Designing a minibinder against bacterial peptide deformylase

The target is bacterial peptide deformylase: MKNSPKSDQILLLGDPRLNEKSRELGQHELPYINEVVQELHDILFEFKAKYGAFRAIAAPQIGEMIRLIYMNIDHPLIIINPSFSYLSEDKLELWDDCMCFPNLLVKVERHQSCLMEYFDEHFEKQQINAEGALSELLQHEYDHLEGILATQRAIDKQSFRWRKTMNSSL

The starting binder is: SDEPVWDVLEAEAKEMIEEAKEILRENGISTKELEEGVKDIKERLKEAREKGDLYAYYKLVVELQAYIEEFLEEQLQ

Backbone model:
């Protein structure tokens, strides 16, 4: 019988662990990584079912302080030890949301495009070239690995908006 | 620095209450019961901020929203 993750496993705004920098993973840890990926998947899909959105989740958001991101837009994408080899000079302003503060939207500035290098679930080198919303998503999840929340990247004091319902059908 | 987040959450909590009062007034309903009902949460918000406990503060703002939403649903049925 598989233990189902619960939405209450997500660390909420104010939890000091969300500000810790996560450690890199080694190839010998793949069995452990696969277990965490399953937890991330289950939690992400609970949030999708409950709230109608969310496309990715970083391991630190569930208290696993490792450099691992799980993304699932159309297909699963496992991102281990990511880094940016390119960030555009052009920027976008976007309203970000986060599982760590579901009722809060934060207006942030992100690089319009980026090139992320990472290791996949076989510990093979991969890269993803992203623009617009995907570029923003990757930067948001990468920040979690650095212990940075979107609330810390707000453009100004007017860049916060309370969202009374978490249901956002997208 | 979490200073902007503290101010934003505090402003939102105050605005939630004032918006609810306005809705009640527009419907000819006294605001007295709402004001009494939120007193405990408001005191706990003050205490959490004095302690620097952002985690507790954020949860209390979510709790306040839920309380107000349920209160308004009952009054406007």
């Amino acid at each position: 019988m598989k233990n189902s993750p619960k939405s209450d496993q997500i660390l909420l705004l104010g939890d000091p662990r969300l500000n810790e920098k996560s450690r890199e993973l080694g190839q010998h840890e793949l069995p452990y990584i696969n277990e965490v990926v399953q937890e991330l998947h289950d939690i992400l899909f609970e949030f999708k079912a409950k709230y109608g959105a969310f496309r990715a989740i970083a391991a630190p958001q569930i208290g696993e302080m490792i450099r691992l991101i799980y993304m699932n837009i159309d297909h699963p994408l496992i991102i281990i030890n990511p880094s940016f080899s390119y960030l555009s000079e052009d920027k976008l302003e976007l309203w970000d949301d986060c599982m760590c503060f579901p009722n809060l939207l934060v207006k942030v500035e992100r690089h319009q495009s980026c090139l992320m290098e990472y290791f996949d679930e076989h510990f093979e080198k991969q890269q993803i070239n992203a623009e617009g919303a995907l570029s923003e998503l990757l930067q948001h999840e990468y920040d979690h690995l650095e212990g940075i929340l979107a609330t810390q990247r707000a453009i100004d004091k007017q860049s916060f908006r309370w969202r009374k319902t978490m249901n956002s059908s997208l | 620095s979490d200073e902007p987040v503290w101010d934003v959450l505090e402003a939102e909590a105050k605005e939630m209450i004032e918006e609810a009062k306005e809705i009640l007034r527009e419907n000819g309903i006294s605001t007295k019961e709402l004001e009494e009902g939120v007193k405990d949460i408001k005191e706990r918000l003050k205490e959490a901020r004095e302690k620097g406990d952002l985690y507790a503060y954020y949860k209390l703002v979510v709790e306040l929203q839920a309380y107000i939403e349920e209160f308004l649903e009952e009054q406007l049925q």

All structures and changes in binding described here are computed predictions, unconfirmed by measurement.

What happens with glutamine in place of the binder's Glu12 and asparagine in place of Val62? The pair is predicted to be tolerated, so the parent sequence, meaning the best design so far, stays the same. Gln12 rests against the target's Trp162 as glutamate did. Asn62 also meets that ring and hydrogen-bonds to the target's Asn103, while the salt bridge to its Lys164 passes from binder Glu19 to Glu69.

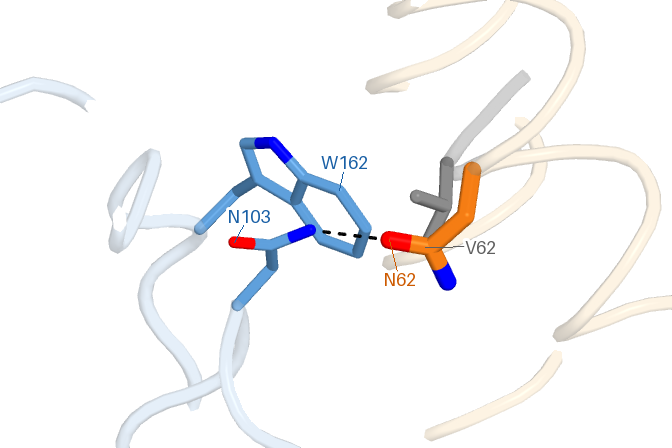
Asparagine in place of Val62 near target Asn103 and Trp162, with the old side chain gray, the new one orange and target residues blue. These views use one predicted model apiece and draw its polar contacts as dashes; some don't hold up in repeat predictions, and the text doesn't count them.

How does asparagine fare in place of Val5? It is predicted to be severely damaging, and the binder cannot be placed on the target with confidence. Val5, in the first helix, lies against the target's Thr151 and Phe160, a largely nonpolar spot that probably suits an amide poorly.

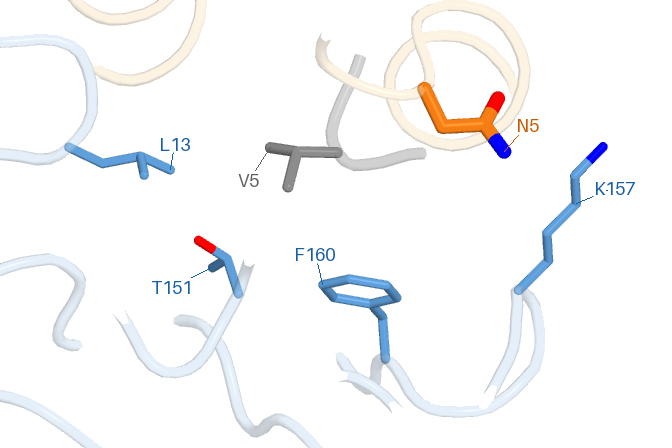
Asparagine in place of Val5, overlaid on the earlier pose, with target Leu13, Thr151, Lys157 and Phe160.

What about glutamine in place of Tyr55, in the third helix? This edit is predicted to be advantageous and joins the parent sequence. Tyrosine touched the target's Leu12, Gly14 and Asp15, and glutamine keeps the first two. A slimmer polar side chain may fit this loop more comfortably, though the contacts alone do not explain the gain.

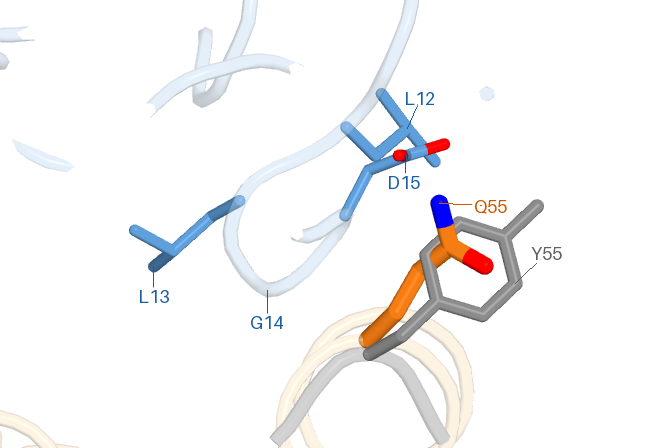
Glutamine in place of Tyr55, beside target residues Leu12 to Asp15.

What comes of phenylalanine in place of Val5 with valine in place of Glu12? The design is predicted to be severely damaging to binding. Val12 still touches the target's Trp162, but Phe5 leaves Thr151 and Phe160 for Leu13 and Leu104, and binder residues 54, 58 and 65 lose contacts. The ring may be too bulky here, although the two edits cannot be separated.

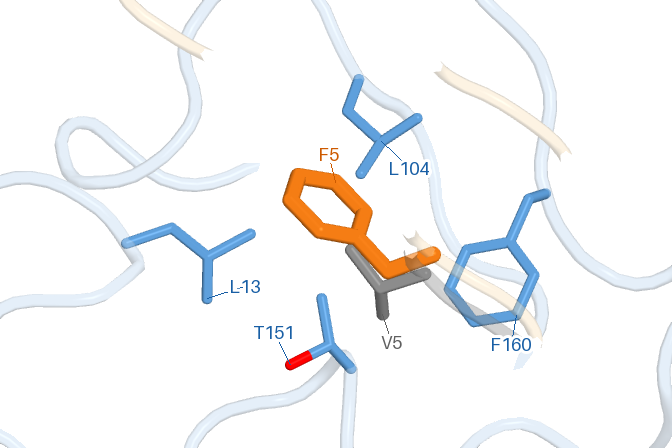
Phenylalanine in place of Val5, with target Leu13, Leu104, Thr151 and Phe160.

How does the binder respond to threonine in place of Leu9 and arginine in place of Gln65? Together they are predicted to be highly damaging. Thr9 still meets the target's Trp162. Arg65 gives up glutamine's hydrogen bond to that tryptophan and its packing against Trp162 and Lys164, bonding instead to the backbone of Arg163. Binder Met16 also loses Trp162, so a less enclosed ring is a plausible cause.

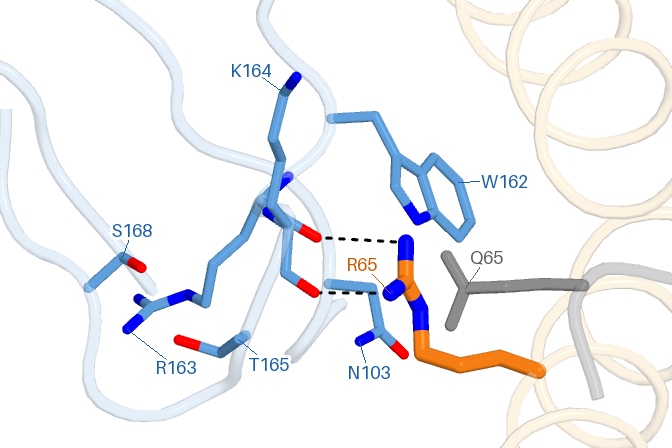
Arginine in place of Gln65, near target Trp162, Arg163 and Lys164.

And tryptophan in place of Gln65? That is predicted to be damaging. The new ring leans on the target's Lys164 but neither touches nor bonds to Trp162, suggesting that bulk cannot replace a well-placed amide.

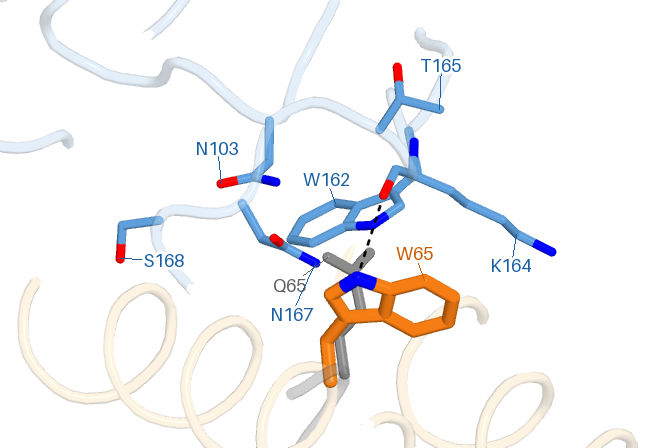
Tryptophan in place of Gln65, near target Trp162 and Lys164.

What follows from valine in place of Leu54 and methionine in place of Tyr58? The combination is predicted to be damaging. Val54 keeps the target's Leu13 but loses Gly14. Tyr58 spanned Leu13, Phe101, Pro102 and Trp162 and hydrogen-bonded to Asn103, whereas methionine reaches only Phe101 and Leu104. Losing the ring and hydroxyl probably matters, though either edit could contribute.

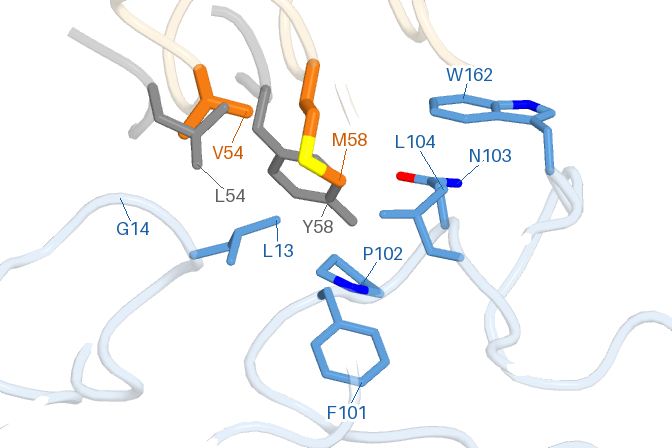
Methionine in place of Tyr58 and valine in place of Leu54, with target Leu13, Gly14, Phe101 to Leu104 and Trp162.

What is the effect of serine in place of Gln55 and asparagine in place of Gln65? Shortening both is predicted to be damaging. Ser55 retains the target's Gly14 but loses Leu12. Asn65 touches Trp162 and bonds to the backbone of Lys164, yet lacks glutamine's hydrogen bond to the tryptophan. Either side chain may simply fall short.

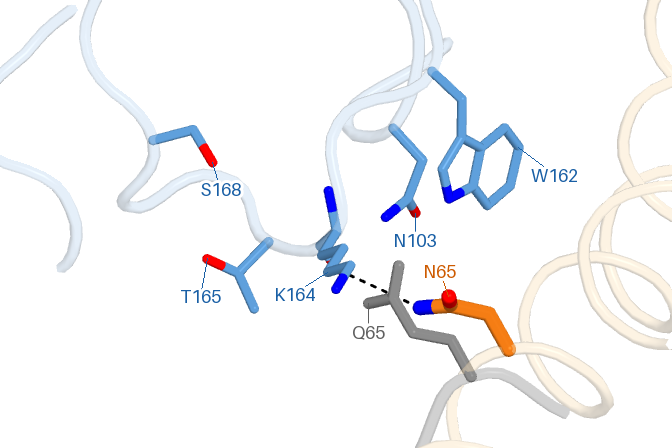
Asparagine in place of Gln65, near target Asn103, Trp162 and Lys164.

How about methionine in place of Pro4 and phenylalanine in place of Val8? These edits are predicted to be advantageous, and both are carried forward. Each old residue touched only the target's Phe160. Keeping that contact, Met4 adds Ala154, Asp156 and Lys157, while Phe8 adds Leu104, Arg161 and Trp162. The larger side chains seem to cover surface that was left bare.

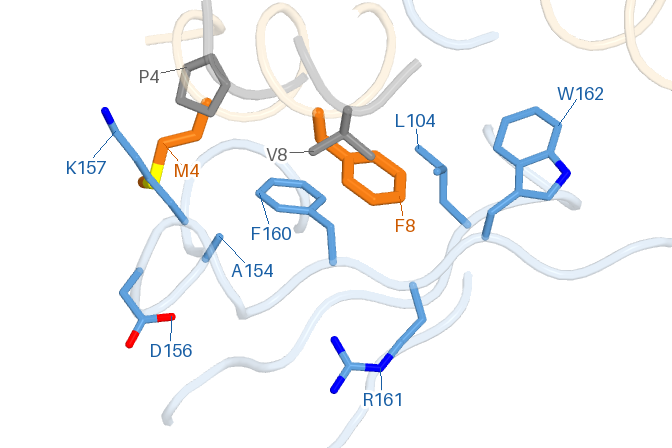
Phenylalanine in place of Val8 and methionine in place of Pro4, with target Leu104, Ala154, Asp156, Lys157 and Phe160 to Trp162.

What do glutamate in place of Asp7 and asparagine in place of Gln55 bring? The pair is predicted to be advantageous and enters the parent sequence. Asp7 only grazed the target's Lys157, but the longer glutamate forms a salt bridge with it. Asn55 stays against Gly14 and Asp15 and adds hydrogen bonds to the backbone of Leu12 and Leu13. Both edits may help by matching side-chain length to a polar partner.

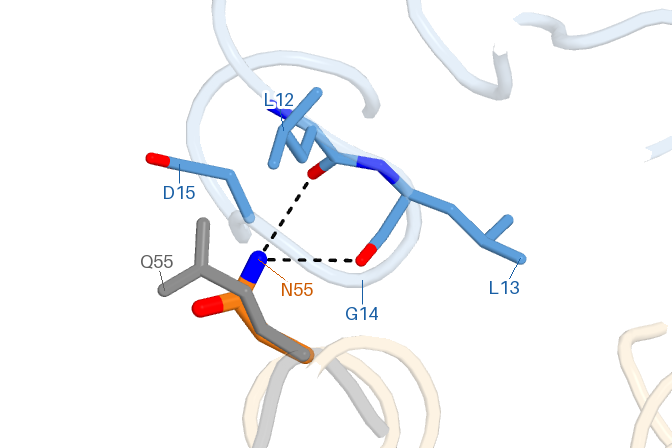
Asparagine in place of Gln55, beside target residues Leu12 to Asp15.

What does threonine do in place of Val62? It is predicted to be tolerated, leaving the parent sequence unchanged. Similar in shape to valine, it keeps the contact with the target's Trp162, and binder Tyr58 picks up Leu104. Position 62 appears to accept some polarity.

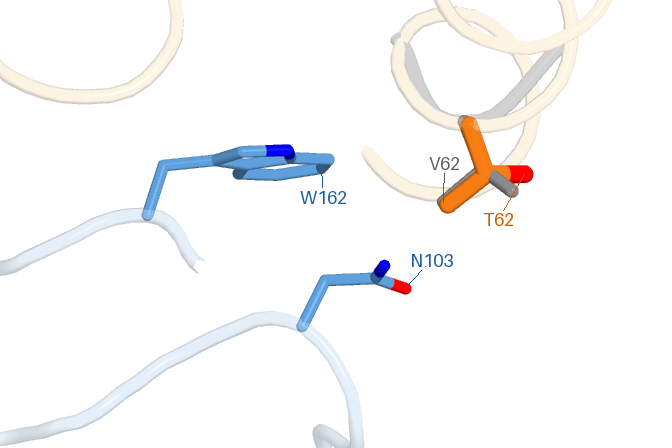
Threonine in place of Val62, with target Asn103 and Trp162.

What happens with tyrosine in place of Ser1 and glutamine in place of Val61? The result is predicted to be damaging. Ser1 scarcely met the target's Gln152, and tyrosine finds no stable partner. Gln61 still touches Trp162, but binder Asp2 and Tyr58 lose hydrogen bonds to Gln152 and Asn103, and Met4 loses Ala154. Either edit could be unsettling the fit.

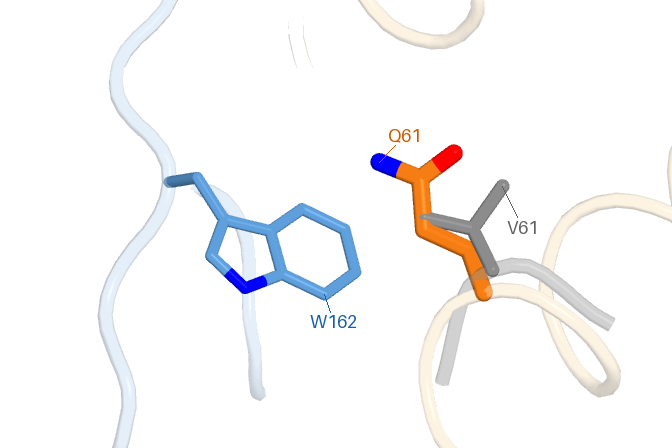
Glutamine in place of Val61, beside target Trp162.

How does isoleucine do in place of Phe8? It is predicted to be damaging. Isoleucine touches the target's Lys157 and Phe160 but abandons Leu104, Arg161 and Trp162. Binder Asp2, Leu54 and Tyr58 also lose contacts, and a regained salt bridge from Glu19 to target Lys164 apparently does not compensate.

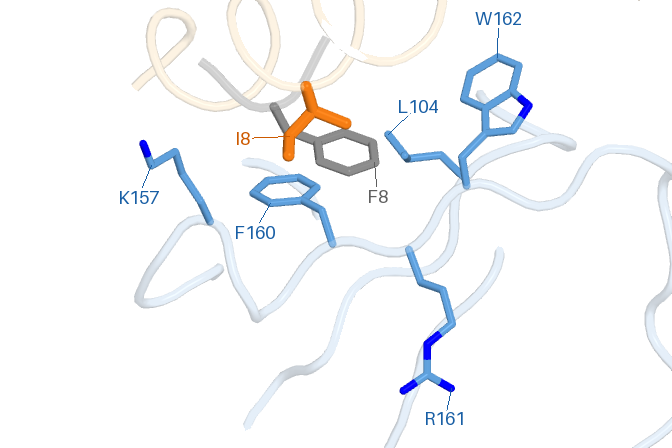
Isoleucine in place of Phe8, with target Leu104, Lys157 and Phe160 to Trp162.

And leucine in place of Phe8? This too is predicted to be damaging. Leucine holds the target's Leu104 and Phe160 but misses Arg161 and Trp162, and binder Asp2 and Tyr58 again lose hydrogen bonds. The site seems to need the breadth of a ring as well as nonpolar character.

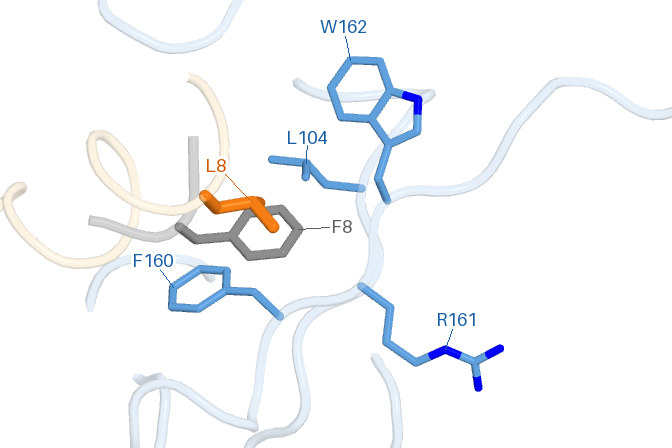
Leucine in place of Phe8, with target Leu104 and Phe160 to Trp162.

What results from leucine in place of Tyr58 and arginine in place of Glu69? These are predicted to be severely damaging. Leu58 keeps the target's Leu13, Phe101 and Trp162 but loses Leu12, Pro102 and the hydrogen bonding to Asn103. Glu69 formed a salt bridge with the target's Lys164, whereas the like-charged arginine makes no lasting contact. Binder residues 2, 4 and 5 lose contacts too, and the cost cannot be assigned to one edit.

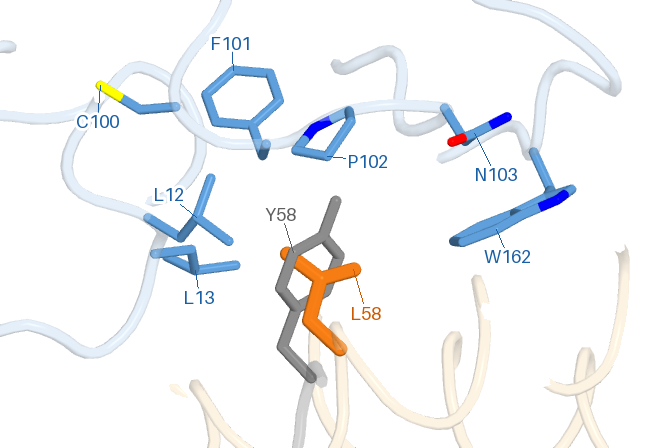
Leucine in place of Tyr58, with target Leu12, Leu13, Cys100 to Asn103 and Trp162.

The best design overall carries Met4, Glu7, Phe8 and Asn55. It has a confidently modelled interface and is predicted to bind far better than the starting binder: SDEMVWEFLEAEAKEMIEEAKEILRENGISTKELEEGVKDIKERLKEAREKGDLNAYYKLVVELQAYIEEFLEEQLQ

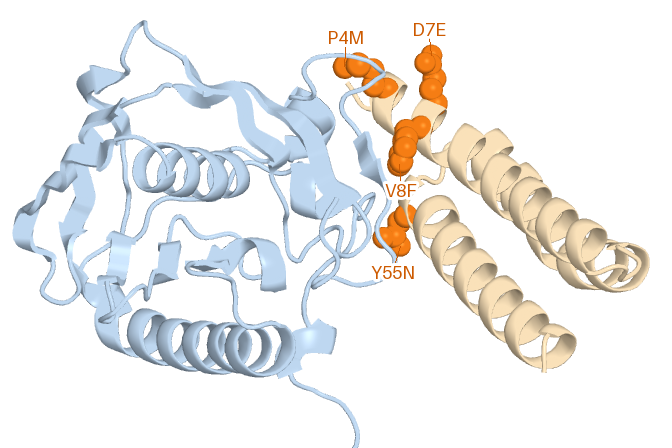
The final complex, with the target pale blue, the binder pale orange and side chains that differ from the start as orange spheres.

The predictions favor a binder that surrounds the target's Phe160 and Trp162. In the binder's first helix, that means compact, nonpolar valine at 5 and an aromatic ring at 8, supported by methionine at 4. In the third helix, they favor tyrosine at 58 to combine packing with hydrogen bonds to target Asn103, glutamine at 65 to bond to Trp162, and asparagine at 55 for the backbone of Leu12 and Leu13. Glutamates at 7 and 69 complement the target's Lys157 and Lys164, while position 62 accepts small polar residues. The models argue against asparagine at 5, aliphatic replacements for Phe8 and tryptophan at 65. Less certainly, because these edits come in pairs, they also disfavor a ring at 5, losing Tyr58, other replacements for Gln65 and a positive charge at 69.